# A minibinder against Caenorhabditis SUMO

The starting design was a 90-residue minibinder that laid a helix and a strand against the small ubiquitin-related modifier (SUMO) of Caenorhabditis.

Target sequence: MADNGATAAAAPGGNNADYIKIKIMIQDRNEVNFRIKLGTPMTWVMNEYAYHVGVSVENLRFLFYGRPIYDKDTPKSLEMDDDDVIEVYRLQP

Starting binder sequence: NNKGLSKERIVELFKVPVTKEEQKKLIKKAKEIKREFKKKGIILIPILQPLPDGSLKVLAIVEDKKGTLSQEEFDEVVKEMKEKFRKILE

Here is the predicted structure of the unmutated complex.
Amino acid sequence: MADNGATAAAAPGGNNADYIKIKIMIQDRNEVNFRIKLGTPMTWVMNEYAYHVGVSVENLRFLFYGRPIYDKDTPKSLEMDDDDVIEVYRLQP
Amino acid sequence: NNKGLSKERIVELFKVPVTKEEQKKLIKKAKEIKREFKKKGIILIPILQPLPDGSLKVLAIVEDKKGTLSQEEFDEVVKEMKEKFRKILE
């Protein structure tokens, strides 16, 4: 049971200059925006999105410019910039 | 009146087989184009979709959210955007 993923756990300390705003878009063009630090594990982002839209994260496929996002990715390792978009697909209808 | 009317278009740009390195270059160029149009007040969202045959479908959502452009001006923006993306492949 990994319910803690919804917590920012985190420690967003830093402030402002360390954050980017990204969009996650599902194929029906529903947008959810996140403000995250460059070092935030993408697993946190994906889990938070899944929680927000009420779908199990394992039923979602997250792509960044057509590439899968993996558990150890961060915005920094993916070279994300502000206003970048993650595309999300449901694995079942 | 027309100034308050946002405009939006989904544009299919091309479909290409790409190597991993070519996709990486495409991503960099797409980000440059997005930033360029943002300076003009135009929101550009490039979308790269992998297809089952291994090729990559490339499309973009183009928006004039402020509604500052006439339809003809918006058509010209879309044309300019298409040309910039086409040049990535050359």
């Amino acid at each position: 049971m990994a319910d803690n993923g919804a917590t920012a756990a985190a420690a967003p300390g830093g402030n402002n200059a360390d954050y980017i705003k990204i969009k996650i878009m599902i194929q029906d063009r529903n947008e959810v925006n996140f403000r995250i630090k460059l070092g935030t594990p993408m697993t946190w982002v994906m889990n938070e999105y899944a929680y927000h839209v009420g779908v199990s994260v394992e039923n979602l496929r997250f792509l960044f410019y057509g590439r899968p996002i993996y558990d150890k990715d961060t915005p920094k390792s993916l070279e994300m910039d502000d206003d970048d978009v993650i595309e999300v697909y449901r694995l079942q209808p | 009146n027309n100034k308050g009317l946002s405009k939006e278009r989904i544009v299919e740009l091309f479909k290409v087989p790409v190597t991993k390195e070519e996709q990486k270059k495409l991503i960099k160029k797409a980000k440059e184009i997005k930033r360029e149009f943002k300076k003009k007040g135009i929101i550009l969202i490039p979308i790269l979709q992998p297809l089952p045959d291994g090729s990559l479908k490339v499309l973009a959502i183009v928006e004039d959210k402020k509604g500052t452009l006439s339809q003809e001006e918006f058509d010209e923006v879309v044309k300019e955007m298409k040309e910039k993306f086409r040049k990535i492949l050359e």

All structures and binding effects here were computed, so they are plausible estimates and not measurements.

In the binder's second strand, Leu48 paired backbone to backbone with target Gly66, while Ile45, Gln49 and Pro50 met the target's sheet. Binder Ile27, Lys31, Pro46 and Leu48 gathered around target Tyr65. Farther along the first helix, binder Lys34 and Lys38 reached Asp83 in an acidic loop of the target. Each variant was built on, and compared with, the best design so far, called the incumbent.

## Around target Tyr65

With histidine in place of binder Lys20 and serine in place of Ile27, predicted affinity was about the same. Position 20 only grazed target Arg67 with either side chain. Ser27 still touched target Tyr65 but no longer reached Arg67. Binder Gln23 gained a hydrogen bond to the backbone of target Gly66, perhaps compensating. The starting design remained the incumbent.

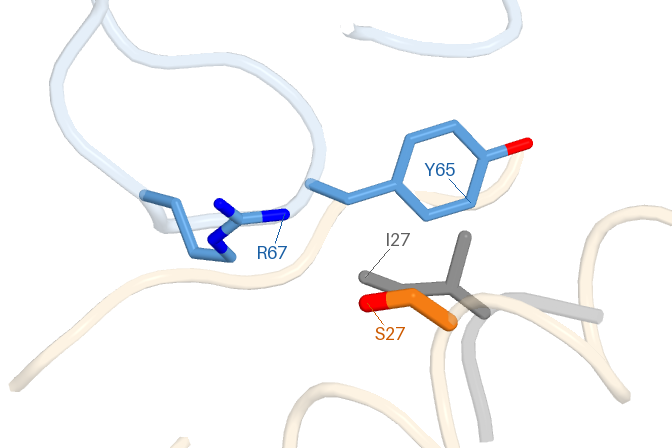
Serine (orange) in place of binder Ile27 (gray), with target Tyr65 and Arg67 in blue. These views use one predicted model apiece and draw its polar contacts as dashes; the text counts only contacts that most of the models share.

Aspartate in place of binder Glu8, with phenylalanine in place of Leu48, resulted in preserved binding in the model. The shorter Asp8 lost the salt bridge to target Arg29. Phe48 kept both the packing against target Tyr65 and the pairing with Gly66, which uses only main-chain atoms. Neither substitution was kept.

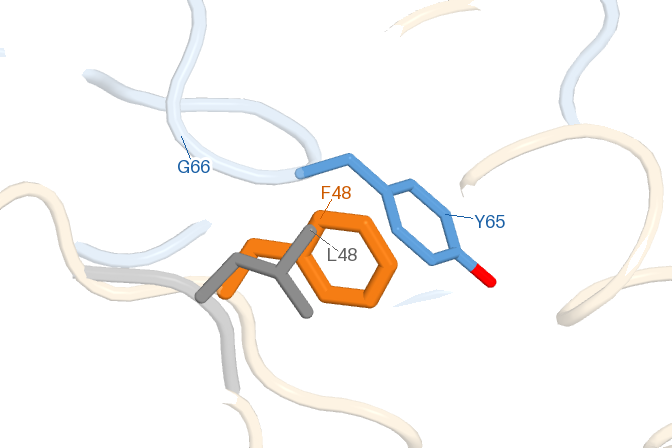
Phenylalanine in place of binder Leu48, beside target Tyr65 and Gly66.

In the variant with arginine in place of binder Lys34, predicted recognition of the target was intact. Arginine retained the hydrogen bond to the backbone of target Asp83, and exchanged packing on that residue for a hydrogen bond to Tyr65 and a salt bridge with Asp84. Either cation apparently suited this acidic loop, and lysine stayed.

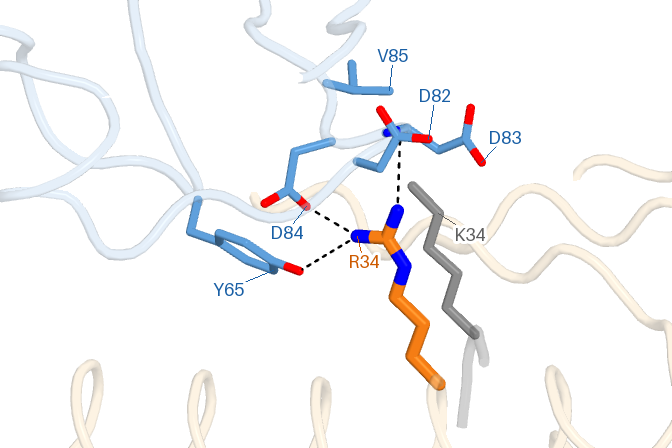
Arginine in place of binder Lys34, near target Tyr65, Asp83 and Asp84.

## The second strand and the target's sheet

The variant with arginine in place of binder Gln49 was predicted to bind more strongly than the incumbent. Glutamine had hydrogen-bonded to target Glu87 and Tyr89. Arginine kept the bond to Tyr89 and formed a salt bridge with Glu87. This charge pairing probably outweighed the loss of binder Lys34's hydrogen bond to target Asp83. Arg49 was carried forward.

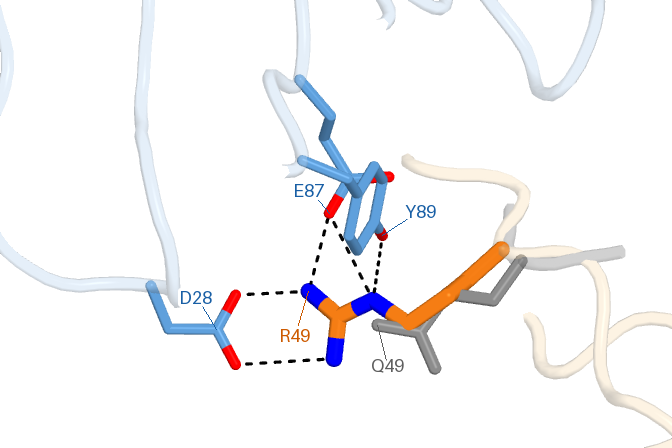
Arginine in place of binder Gln49, with target Asp28, Glu87 and Tyr89.

After glutamine was put in place of binder Arg35 and glutamate in place of Ile45, computed affinity was essentially unchanged. Gln35 made a hydrogen bond to target Asp81 where arginine had made a salt bridge. Glu45 formed a salt bridge with target Lys23 but also lay near the negative Asp83, so gains and costs may have cancelled. The incumbent stood.

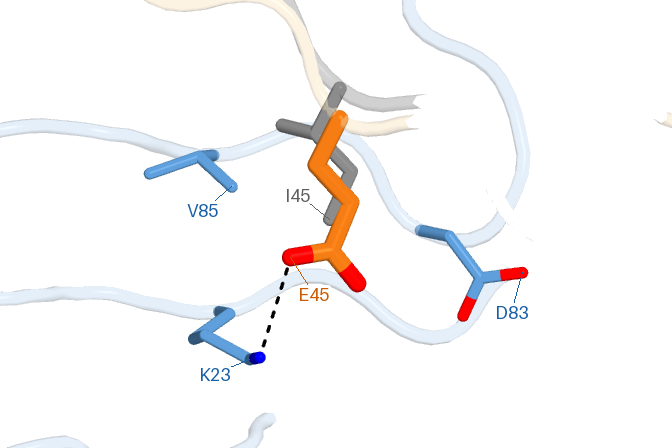
Glutamate in place of binder Ile45, among target Lys23, Asp83 and Val85.

Glycine in place of binder Ile45, together with lysine in place of Glu63, greatly strengthened predicted binding. Ile45 had rested on target Val85, whereas glycine hardly reached it, and binder Ile47 now packed there. Binder Glu8 gained a salt bridge with target Lys23, while position 63 had no stable target contact before or after. Removing bulk may have let the strand settle better, although neither substitution was tested alone. Both entered the incumbent.

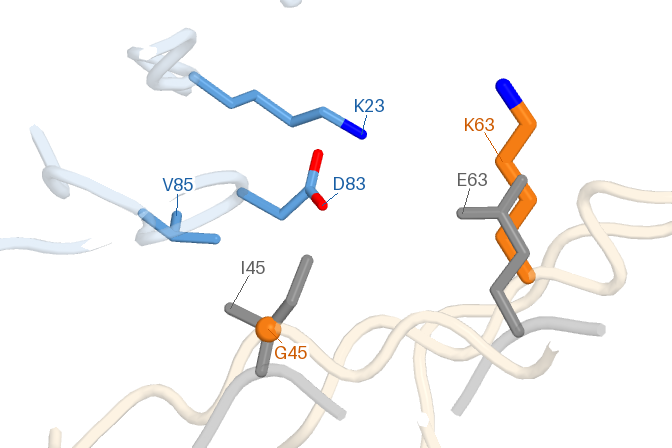
Glycine in place of binder Ile45 and lysine in place of Glu63, with target Lys23, Asp83 and Val85.

With phenylalanine in place of binder Ile47, modelled recognition was much as before. The ring kept isoleucine's contacts with target Val85 and Glu87 and extended to Met25, but binder Pro46 came away from target Tyr65. Packing seemed to have been redistributed without net gain, and Ile47 stayed.

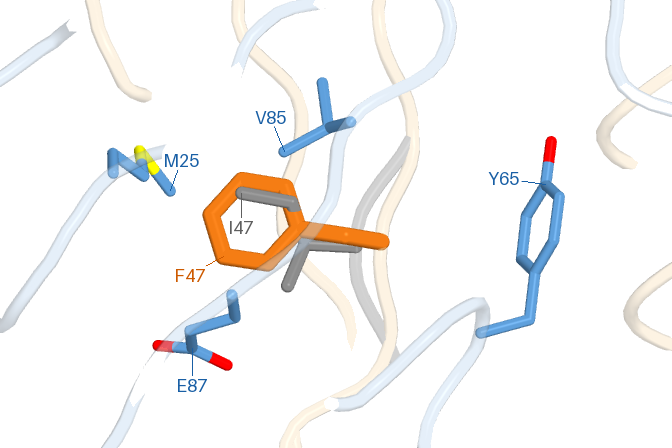
Phenylalanine in place of binder Ile47, with target Met25, Tyr65, Val85 and Glu87.

The variant with tyrosine in place of binder Ile47 was expected to bind about as strongly as the incumbent. It made the same packing trade as phenylalanine and added a hydrogen bond to target Asp28. Such bonds often yield little because they replace bonds to water, which may have applied here. Tyrosine was not kept.

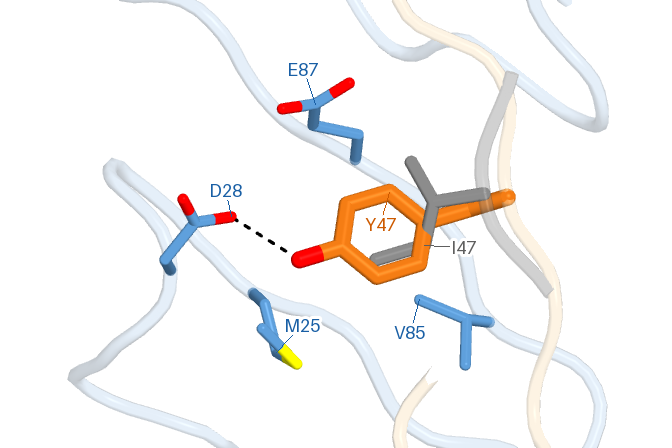
Tyrosine in place of binder Ile47, with target Met25, Asp28, Val85 and Glu87.

## Polar contacts of the helix and strand

With asparagine in place of binder Lys31 and valine in place of Ile43, predicted affinity was far lower. Lys31 had lain against target Tyr65 while hydrogen-bonding to the backbone of Glu79. Asparagine packed on and hydrogen-bonded to Tyr65 but lost Glu79. Val43 touched target Asp83 just as isoleucine had. Losing lysine's reach and charge was thus a plausible cause, though not an isolated one. Both substitutions were dropped.

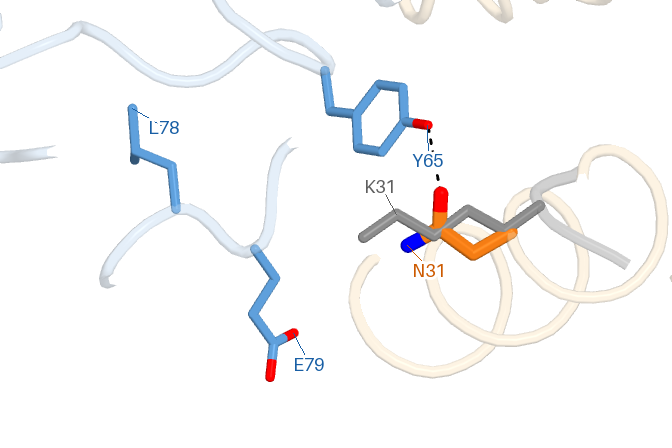
Asparagine in place of binder Lys31, near target Tyr65, Leu78 and Glu79.

Leucine in place of binder Ile27, with tyrosine in place of Arg49, severely weakened computed binding. In the incumbent, Ile27 packed against target Tyr65, and Arg49 formed salt bridges with target Asp28 and Glu87. The variant could not be placed reliably on the target, so its contacts offered no explanation. A neutral tyrosine could not have supplied those salt bridges, but leucine may also have contributed. The incumbent was retained.

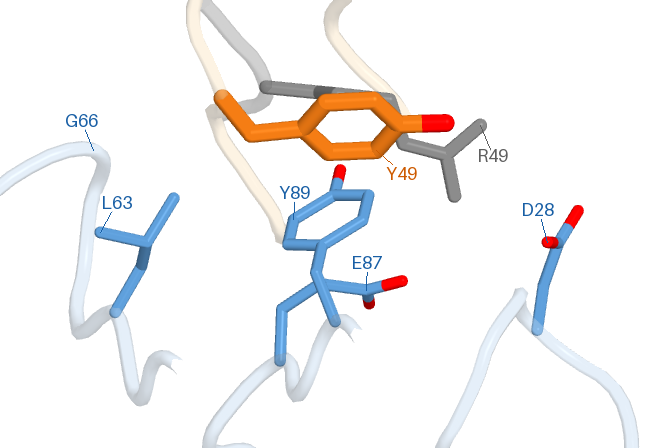
Tyrosine in place of binder Arg49, with target residues including Asp28, Glu87 and Tyr89.

In the variant with isoleucine in place of binder Pro46 and asparagine in place of Arg49, predicted recognition was poorer. Ile46 maintained the contact with target Tyr65. Asn49 hydrogen-bonded to target Glu87 but gave up the salt bridges and the contact with Tyr89. Despite the accompanying change, this fitted a preference for a long cation at position 49. Neither substitution was adopted.

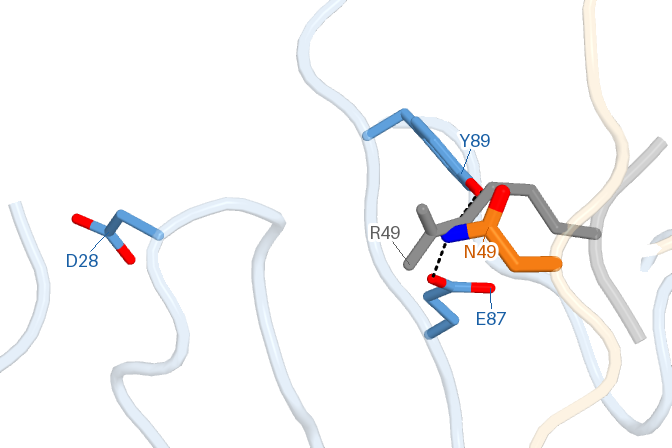
Asparagine in place of binder Arg49, with target Asp28, Glu87 and Tyr89.

## The paired strand and its flanks

The variant with arginine in place of binder Gln23 and lysine in place of Glu76 was predicted to bind about as well as the incumbent. Arg23 lost glutamine's hydrogen bond to the backbone of target Tyr65 and merely brushed that loop, suggesting that the bond was dispensable. Position 76, in the second helix, had no lasting target contact in either form. The pair was set aside.

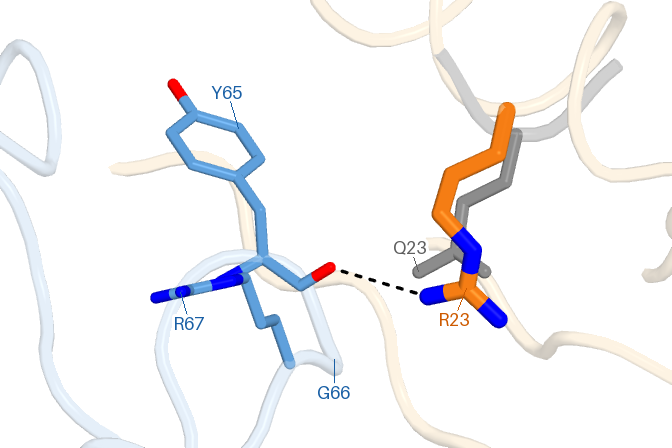
Arginine in place of binder Gln23, beside target Tyr65, Gly66 and Arg67.

After leucine was put in place of binder Ile47 and phenylalanine in place of Leu48, modelled affinity stayed level. Leu47 still covered target Val85 and Glu87, and Phe48 preserved the contacts with target Tyr65 and Gly66. Both positions appeared to accept hydrophobic side chains of different shapes. The incumbent was unchanged.

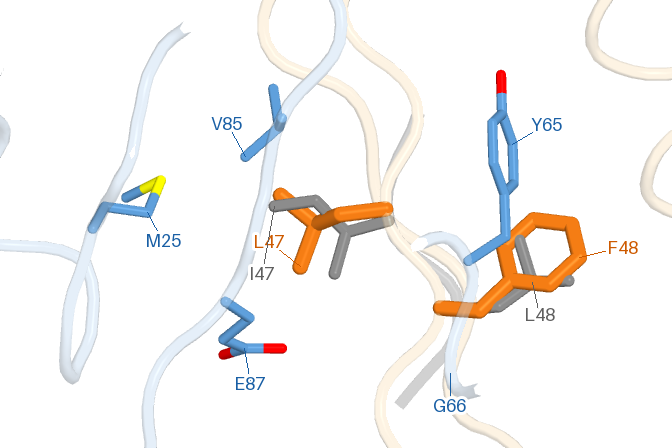
Leucine in place of binder Ile47 and phenylalanine in place of Leu48, with target Tyr65, Gly66, Val85 and Glu87.

Aspartate in place of binder Ile61, in the third strand, preserved predicted binding. Packing against target Met25 and Val85 gave way to a salt bridge with Lys23, close to the like charge of target Glu31. The new attraction seemed only to repay these costs, and Ile61 stayed.

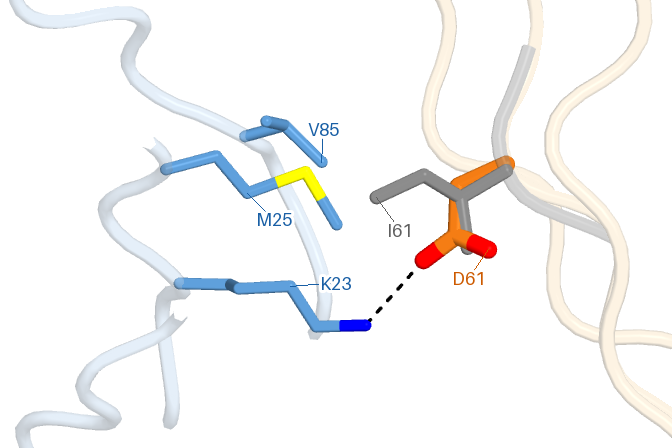
Aspartate in place of binder Ile61, near target Lys23, Met25 and Val85.

## The target's acidic loop

With threonine in place of binder Gln23 and tyrosine in place of Lys31, computed recognition was far poorer. Thr23 lost touch with the target, and the binder shifted. Tyr31 still contacted target Tyr65 and hydrogen-bonded to Glu79, so its local contacts did not explain the drop. Elsewhere, binder Lys34 lost its hydrogen bond to the backbone of target Asp82, and binder Lys63 approached the like charge of target Lys23. The altered seating may have been responsible. The variant was discarded.

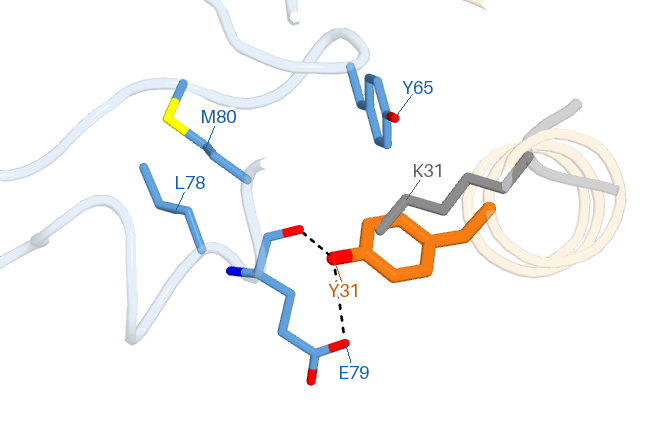
Tyrosine in place of binder Lys31, with target Tyr65, Leu78, Glu79 and Met80.

The variant with threonine in place of binder Ile43 and glutamate in place of Lys63 was expected to bind more strongly than the incumbent. Thr43 kept the contact with target Asp83, offering it a more polar neighbour. The restored Glu63 formed a salt bridge with target Lys23, where lysine had made no stable contact, and binder Lys65 gained one with target Asp83. Better charge matching probably helped, and both substitutions were carried forward.

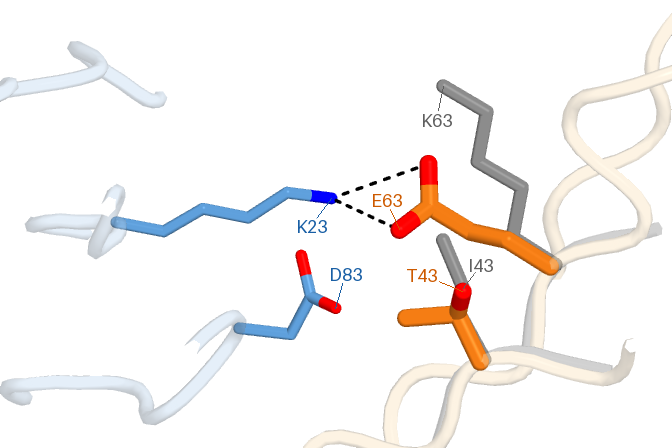
Threonine in place of binder Ile43 and glutamate in place of Lys63, with target Lys23 and Asp83.

With valine in place of binder Lys34 and leucine in place of Ile47, predicted affinity was much lower. Lys34 had hydrogen-bonded to the backbone of target Asp82, lain against Asp83 and formed a salt bridge with Asp84. Valine lost all of this and only skimmed target Tyr65. Leu47 kept its contacts and had been tolerated earlier, which pointed to position 34 without proving it. Neither substitution was kept.

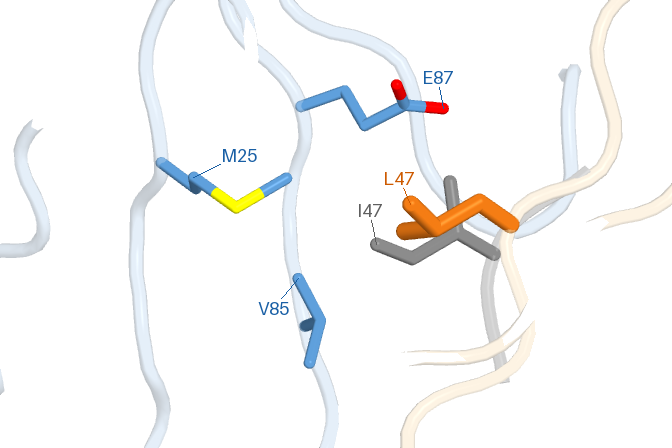
Leucine in place of binder Ile47, with target Met25, Val85 and Glu87.

## The whole interface

The best design carried threonine in place of binder Ile43, glycine in place of Ile45 and arginine in place of Gln49, with position 63 back at glutamate. It was predicted to bind far better than the start, and its interface was modelled with confidence.

Final binder sequence: NNKGLSKERIVELFKVPVTKEEQKKLIKKAKEIKREFKKKGITLGPILRPLPDGSLKVLAIVEDKKGTLSQEEFDEVVKEMKEKFRKILE

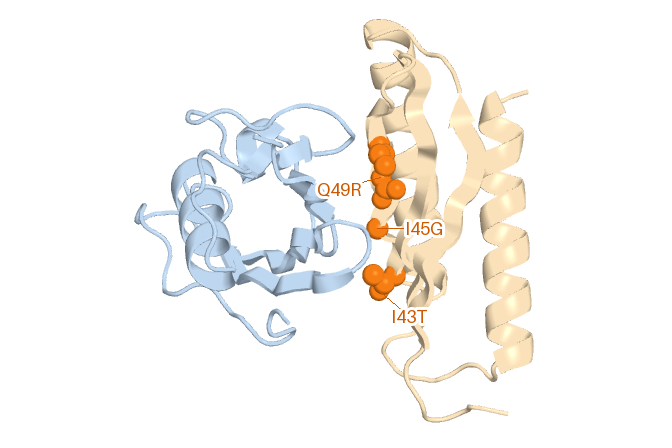
The final complex, with the target pale blue, the binder pale orange and side chains that differ from the start as orange spheres.

The predictions favored a binder strand paired with target Gly66, with hydrophobic side chains at binder positions 47 and 48 against target Val85 and Tyr65. Aromatic rings were tolerated at both positions but brought no gain.

Around this centre they favored long, positive side chains: arginine at binder position 49 for target Asp28, Glu87 and Tyr89, lysine at 31 for target Tyr65 and Glu79, and lysine or arginine at 34 for the acidic loop. Only Arg49 showed its benefit as a single substitution. Glycine at binder position 45, threonine at 43 and glutamate at 63, facing target Lys23, were each favored as part of a pair.

The predictions argued most against neutral replacements at binder positions 31, 34 and 49, whether short or aromatic. Every variant with weaker predicted binding had lost one of those positive charges, though always alongside another substitution.